# Nanobody substitutions at a helix and strand site on an aldolase

The site on 2-dehydro-3-deoxy-phosphogluconate aldolase from *Zophobas morio* poses a mixed chemical problem. Its helices present nonpolar side chains among charged ones, while a nearby strand offers backbone groups for hydrogen bonding. A binder has to accommodate both kinds of surface.

Target sequence: MSNIQKHFEEFSKSKISVIVRTNDYDHALKIIEGSAKGGIKFVEITLTIPNALKLIKEATTKFPDLAIGAGTVMNIAEAKESLEAGATYLVSPICDLELLR

Starting nanobody (VHH): QVQLVETGGGLVQAGGSLRLSCAASGRTFFLPGMAWFRQAPGTEREFVALIRFNGRTKYADSVKGRFVISRDNDKNMAYLQMNSLKSEDTAIYYCGAQEVPIITPGGPGGNHDYWGQGTQVTVSS

Backbone model:
Amino acid sequence: MSNIQKHFEEFSKSKISVIVRTNDYDHALKIIEGSAKGGIKFVEITLTIPNALKLIKEATTKFPDLAIGAGTVMNIAEAKESLEAGATYLVSPICDLELLR
Amino acid sequence: QVQLVETGGGLVQAGGSLRLSCAASGRTFFLPGMAWFRQAPGTEREFVALIRFNGRTKYADSVKGRFVISRDNDKNMAYLQMNSLKSEDTAIYYCGAQEVPIITPGGPGGNHDYWGQGTQVTVSS
């Protein structure tokens, strides 16, 4: 475990996570709120959701104890935008983003 | 990969101020977290402050209210404004950066840290 990583929200495979895929913004917020109340630490917001970047920004503001990830990240521009919105991890269905490391 | 270079260290009297800079270069597309740590002789490296890509910050209790971390994402720079310095702040200050955590079909990654060489800060009484 990195010294820097322990001061950011810890990422672990053993943690239970929720993936938000709904196309209804207000429903997505209710899912995220319910996840926080249920003790979930990791919530992935897929970039396929309308206004997903806005949702990431709102979720990271309203639920600061959650680690908000961006899902379905397909390119470098989307990765940058997601991090700017407040995401702390990324999920990509393709290996192209391995080039970020 | 990523190279970090700290500048701005030096000798300062107690009560004074210094501003440290950290320049990231190489393959620095995104650094989701940048941080300052410090190490005095005979001690372990201790957390000072961090800043996320979106600007959110965290500070060690010992520096809250005196130190301010900031960053310029376009320039890949992080800064540490150190005010009201005390002799206890004497240390080598290291800039650190976190690799972006990413999950792909090949599995999770982003567990590496990058560190600079450090810059000496000496606070005289």

All structures and outcomes here were computed, and any effect on binding is a prediction, not a measurement. Residues are numbered sequentially along each chain, without an antibody numbering scheme.

In the starting model, the binder's CDR3 loop paired with the backbone of target Leu90 and Ser92. Binder Phe30 and Phe53 lay against the helix bearing target Leu83, while framework and CDR residues surrounded target Ile4, His7 and Phe8. Each variant was made from, and compared with, the best design so far, called the working design. All substitutions were in the binder.

## 1. Gly109 to Ile

Changing Gly109 to Ile in CDR3 left the ranking about the same. Both residues only grazed target Arg101, so the added hydrocarbon apparently found little to cover. Binder Asp113 lost its hydrogen bond to target Ser2 without evident cost. Gly109 was retained.

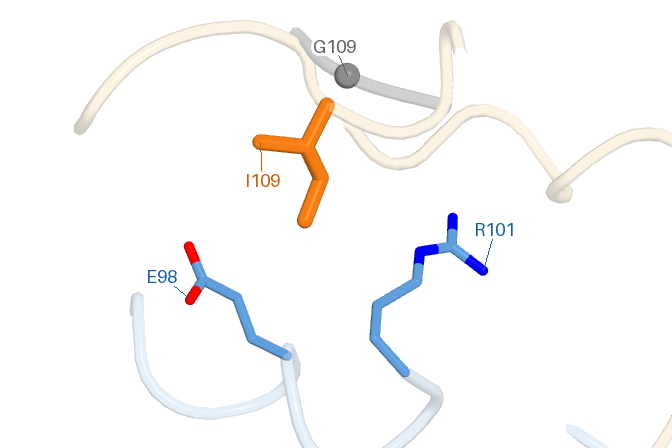
Gly109 to Ile near target Glu98 and Arg101, with the old side chain gray, the new one orange and target residues blue. These views use one predicted model apiece and draw its polar contacts as dashes; the text counts only contacts that most of the models share.

## 2. Phe53 to Leu

The CDR2 substitution Phe53 to Leu also ranked level with the working design. Leucine kept the contacts with target Leu83 and Glu84 but no longer reached Lys80, and small gains and losses occurred elsewhere. A smaller nonpolar group seemed adequate here, but it was not adopted.

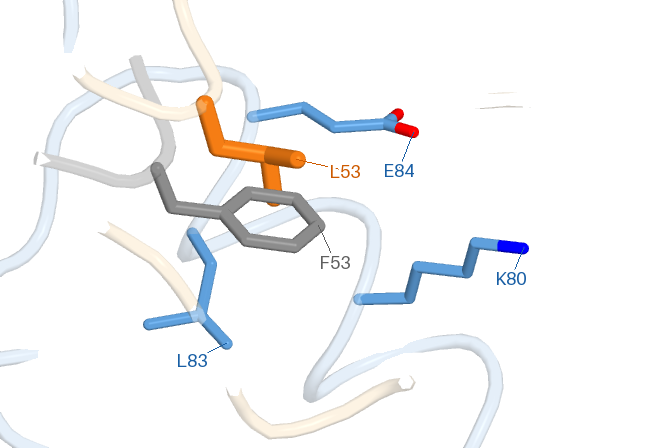
Phe53 to Leu beside target Lys80, Leu83 and Glu84.

## 3. Phe30 to Glu

Phe30 to Glu, in CDR1, made little difference to the ranking. The ring had covered target Ile76, Ala79, Lys80 and Leu83, whereas the carboxylate found no stable partner on this largely nonpolar patch. New contacts from binder Thr104 to target Ile94 and Cys95 may have compensated. The working design kept Phe30.

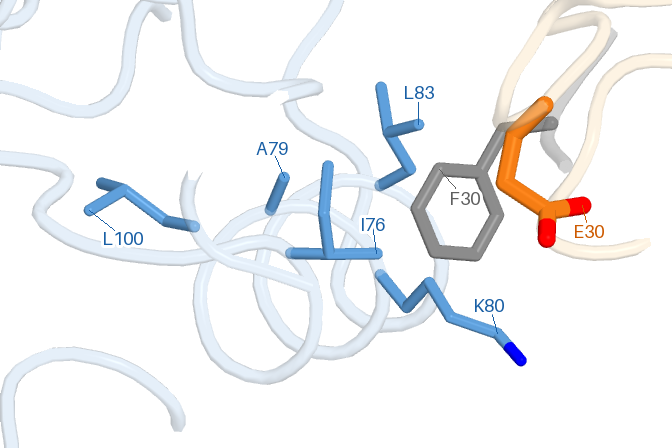
Phe30 to Glu with target Ile76, Ala79, Lys80, Leu83 and Leu100.

## 4. Gly109 to Asn

With Gly109 to Asn, the ranking was essentially unchanged. The amide donated a hydrogen bond to target Glu98, where glycine had merely brushed Arg101. Such a bond at the rim probably gains little over bonding to water, and the substitution was set aside.

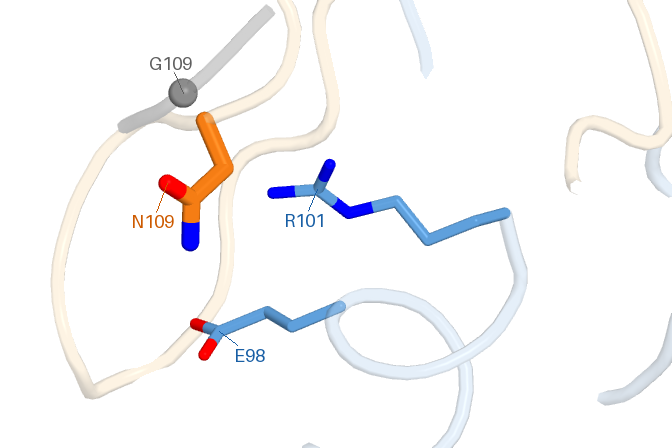
Gly109 to Asn near target Glu98 and Arg101.

## 5. Lys58 to Asn

Lys58 to Asn, in CDR2, ranked worse and was dropped. Lysine had lightly touched target His7, and the shorter asparagine made no lasting contact. Binder Leu50 also lost target His7, and binder Arg52 lost Phe8. The long side chain may have supported its neighbors, although its own slight contact hardly explained the decline.

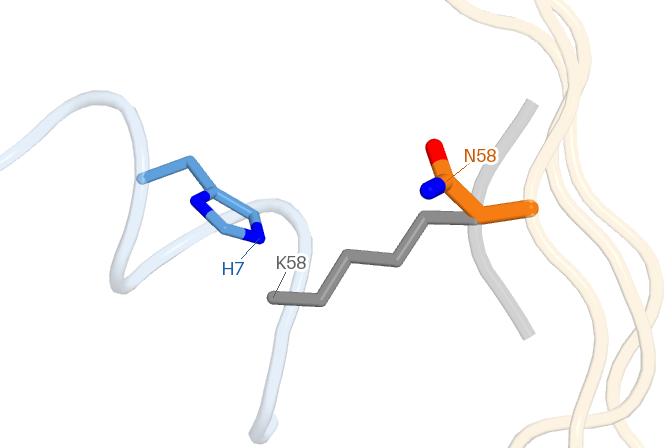
Lys58 to Asn beside target His7.

## 6. Asn54 to His, Gly110 to Tyr, Asp113 to Phe

Combining Asn54 to His in CDR2 with Gly110 to Tyr and Asp113 to Phe in CDR3 gave a variant that ranked worse. It could not be placed reliably on the target. Previously, Asn54 had met target Glu84 and Gly86, Gly110 had skimmed Arg101, and Asp113 had hydrogen bonded to Ser2 and the backbone of Asn3 and Ile4. A phenyl ring cannot replace those bonds, a plausible cause that was not isolated. None of the substitutions was kept.

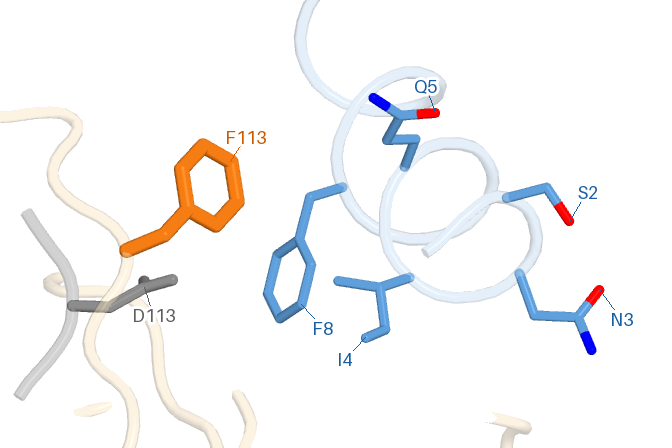
Asp113 to Phe with target Ser2, Asn3, Ile4, Gln5 and Phe8.

## 7. Gly96 to Glu

Gly96 to Glu, at the base of CDR3, ranked neither better nor worse. The faint contact with target Ile4 disappeared, and nearby binder residues lost contacts with target Asn3 and His7. The contacts did not explain why these losses were tolerated. Gly96 stayed.

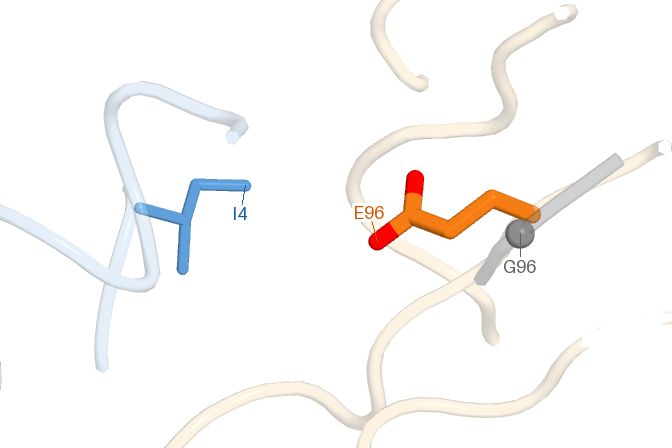
Gly96 to Glu near target Ile4.

## 8. Asn54 to Tyr, Ile102 to Phe, Ile103 to Thr

The variant carrying Asn54 to Tyr, Ile102 to Phe and Ile103 to Thr ranked far worse and was discarded. Its position on the target was uncertain. In the working design, Asn54 lay against target Glu84 and Gly86, Ile102 rested on Leu90, and Ile103 paired with the target backbone while touching Val91. The new rings may have crowded the interface, but their effects could not be separated from that of the threonine.

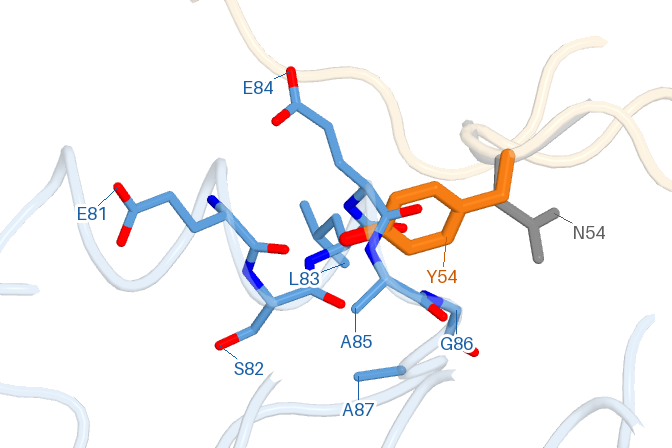
Asn54 to Tyr, laid onto the earlier design's pose, beside target residues Glu81 through Ala87.

## 9. Leu50 to Phe, Phe53 to Tyr, Ile102 to Thr

Together, Leu50 to Phe, Phe53 to Tyr and Ile102 to Thr ranked worse. No dependable arrangement of the complex emerged. Leu50 had covered target His7 and Phe8, Phe53 had lain along the Leu83 helix, and Ile102 had contacted Leu90. Extra bulk at the first site or hydroxyl groups at the others could have disturbed these largely nonpolar contacts. The working design was unchanged.

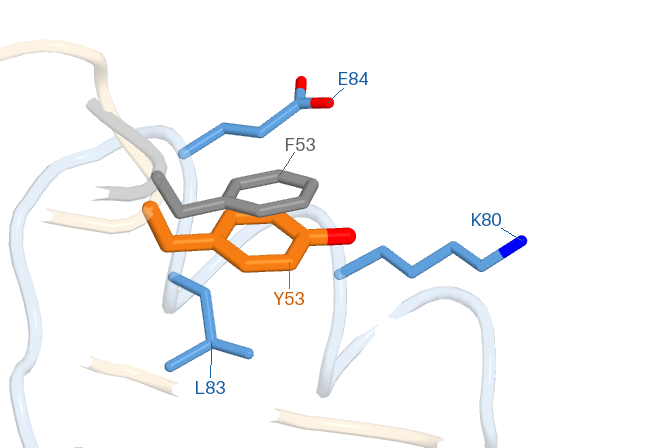
Phe53 to Tyr beside target Lys80, Leu83 and Glu84.

## 10. Phe30 to Trp, Pro32 to Leu, Gln98 to Arg

Phe30 to Trp and Pro32 to Leu in CDR1, with Gln98 to Arg in CDR3, ranked better and became the working design. Tryptophan covered the same target residues as phenylalanine, Leu32 gave up proline's marginal contacts with target Phe8 and Leu83, and arginine lay against Phe8 as glutamine had. Binder Val100 gained target Tyr89, while binder Leu50 lost His7 and Phe8. These shifts did not clearly account for the improvement, and no single substitution could be credited.

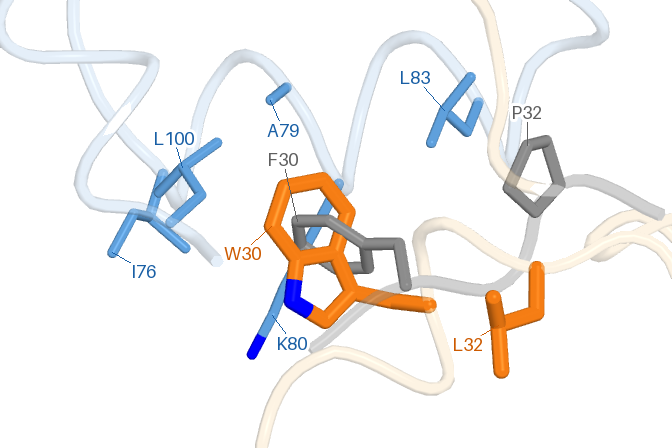
Phe30 to Trp and Pro32 to Leu with target Ile76, Ala79, Lys80, Leu83 and Leu100.

## 11. Phe53 to Trp

On its own, Phe53 to Trp ranked far worse. Phenylalanine had rested on target Leu83 and Glu84, but with tryptophan the binder could not be positioned with confidence. Since leucine had been tolerated earlier, the larger indole probably exceeded the available space. Phe53 was retained.

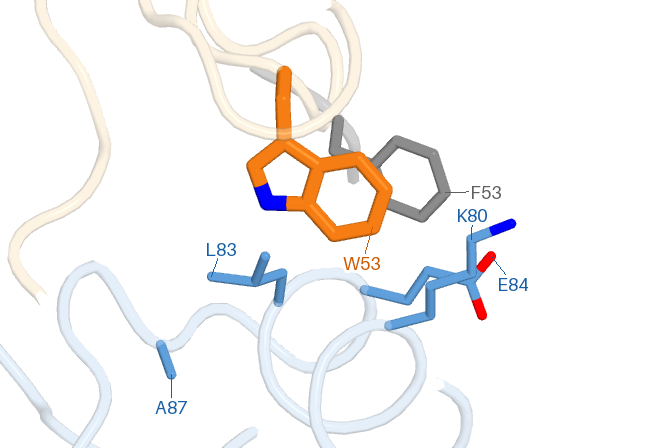
Phe53 to Trp with target Lys80, Leu83, Glu84 and Ala87.

## 12. Arg52 to Leu, Val100 to Asn, Pro101 to Tyr

Arg52 to Leu in CDR2, joined by Val100 to Asn and Pro101 to Tyr in CDR3, ranked far worse and was rejected. The model gave no trustworthy placement. Arg52 had touched target Thr88, Val100 had covered Leu83 and Tyr89, and Pro101 had met Tyr89 while bonding to the Leu90 backbone. Adding polarity and removing proline's rigidity may have unsettled the strand pairing, though individual effects remained unresolved.

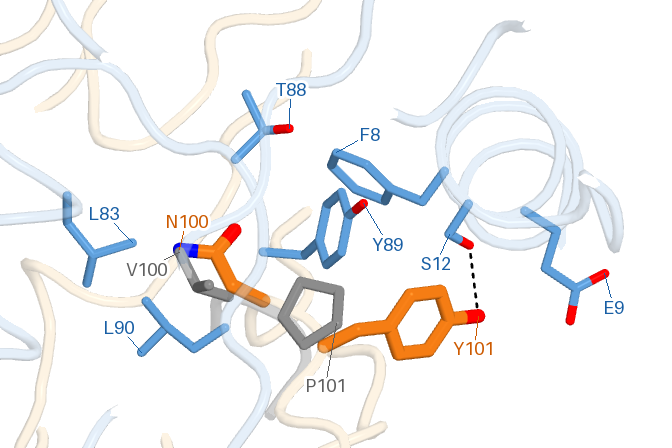
Pro101 to Tyr and Val100 to Asn with target Phe8, Glu9, Ser12, Leu83, Thr88, Tyr89 and Leu90.

## 13. Ile103 to Ser

Ile103 to Ser, in CDR3, ranked better and was carried forward. Serine preserved the backbone hydrogen bonds to target Leu90 and Ser92 and the contact with Val91, so a bulky side chain was not needed for them. Binder Leu50 regained target His7 and Phe8, and binder Arg52 bonded to the Phe8 backbone. The smaller residue may have let the nanobody settle more closely against that helix.

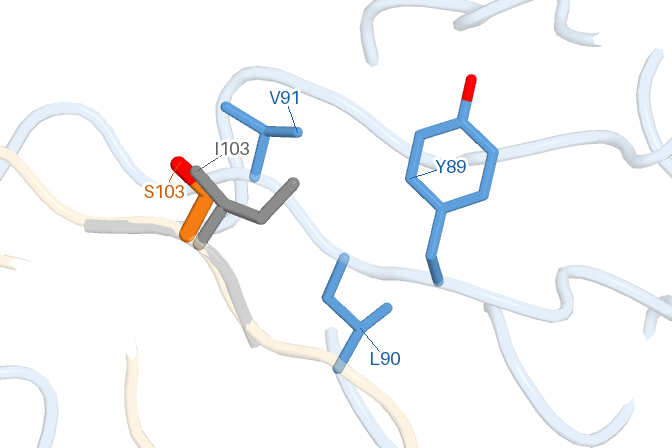
Ile103 to Ser beside target Tyr89, Leu90 and Val91.

## 14. Ala35 to Tyr

Changing Ala35 to Tyr, at the end of CDR1, produced a variant that ranked far worse. Alanine had sat against target Ile4, whereas tyrosine held no consistent contact and the binder shifted. Binder Leu50 and Arg52 lost their recently gained interactions around target Phe8. The ring was probably too large for this space, and Ala35 remained.

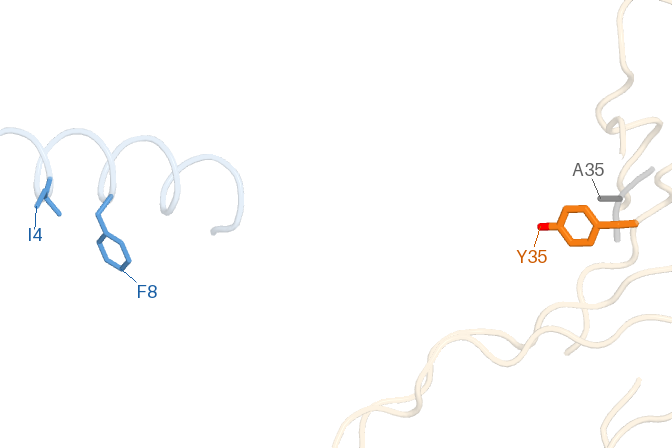
Ala35 to Tyr near target Ile4 and Phe8.

## 15. Arg98 to Ala, Pro101 to Leu, Pro105 to Val

The CDR3 substitutions Arg98 to Ala, Pro101 to Leu and Pro105 to Val ranked far worse as a set. Ala98 still touched target Ile4, Gln5 and Phe8 but lacked the salt bridge that arginine made with Glu10 in the working design. Leu101 lost proline's Tyr89 contact and backbone bond to Leu90, and Val105 kept target Pro93 but not Ile94 or Cys95. Removing both prolines may have loosened the loop, although the lost charge could also have contributed. None was retained.

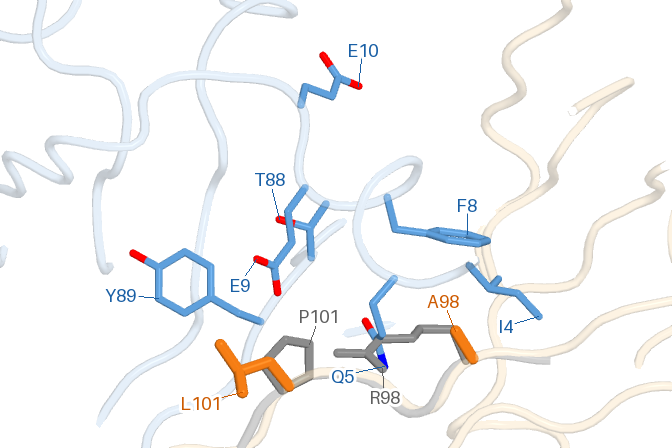
Arg98 to Ala and Pro101 to Leu with target Ile4, Gln5, Phe8, Glu9, Glu10, Thr88 and Tyr89.

## 16. Trp30 to Phe

Trp30 to Phe, restoring the original CDR1 residue, ranked better and was adopted. Phenylalanine kept target Ile76, Ala79, Lys80 and Leu83 and added Leu99, while binder Phe53 recovered target Lys80. The smaller ring appeared to fit more closely, suggesting that the gain in variant 10 had come from Leu32, Arg98 or both.

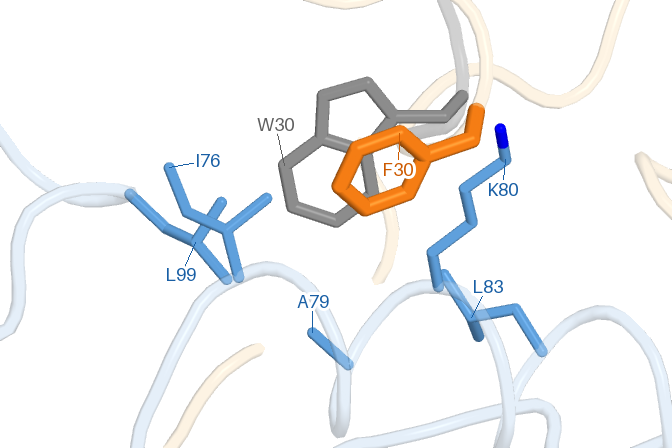
Trp30 to Phe with target Ile76, Ala79, Lys80, Leu83 and Leu99.

## The resulting design and what the target favors

Variant 16 was the best design overall. It ranked far better than the start and had a confidently predicted interface. Its net substitutions were Pro32 to Leu, Gln98 to Arg and Ile103 to Ser.

Final sequence: QVQLVETGGGLVQAGGSLRLSCAASGRTFFLLGMAWFRQAPGTEREFVALIRFNGRTKYADSVKGRFVISRDNDKNMAYLQMNSLKSEDTAIYYCGAREVPISTPGGPGGNHDYWGQGTQVTVSS

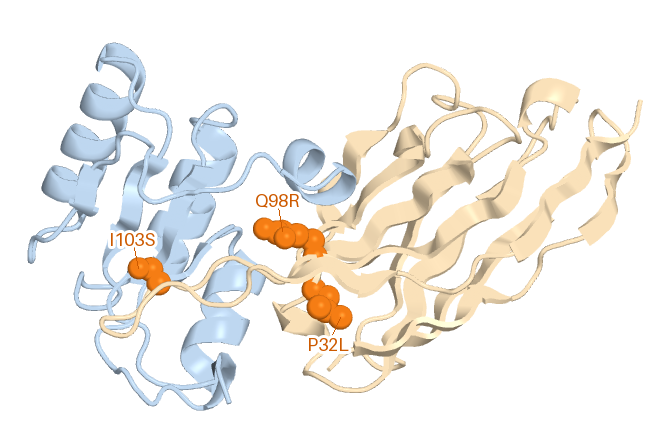
The final complex, with the target pale blue, the binder pale orange and side chains that differ from the start as orange spheres.

The predictions favored a CDR3 paired with the backbone of target Leu90 and Ser92, with Pro101 and a small Ser103 supplying the bonds. Nonpolar Val100, Ile102 and Pro105 flanked this pairing, although they were changed only in combinations. On the Leu83 helix, phenylalanine was preferred to tryptophan at both binder positions 30 and 53. Glu30 and Leu53 had been tolerated in the starting design.

Around target Ile4, His7 and Phe8, the models favored a small Ala35 and a long Lys58. The retained Leu50, Arg52, Arg98 and framework aromatics covered this helix, with Asp113 hydrogen bonding to target Ser2. Leu32 and Arg98 were never shown to help individually, and Arg98's salt bridge was absent from the final model. Position 109 offered no gain with either residue tried. The predictions argued against large rings at positions 35 and 53, shortening Lys58 to Asn, and combinations that removed the CDR3 prolines or Asp113's carboxylate.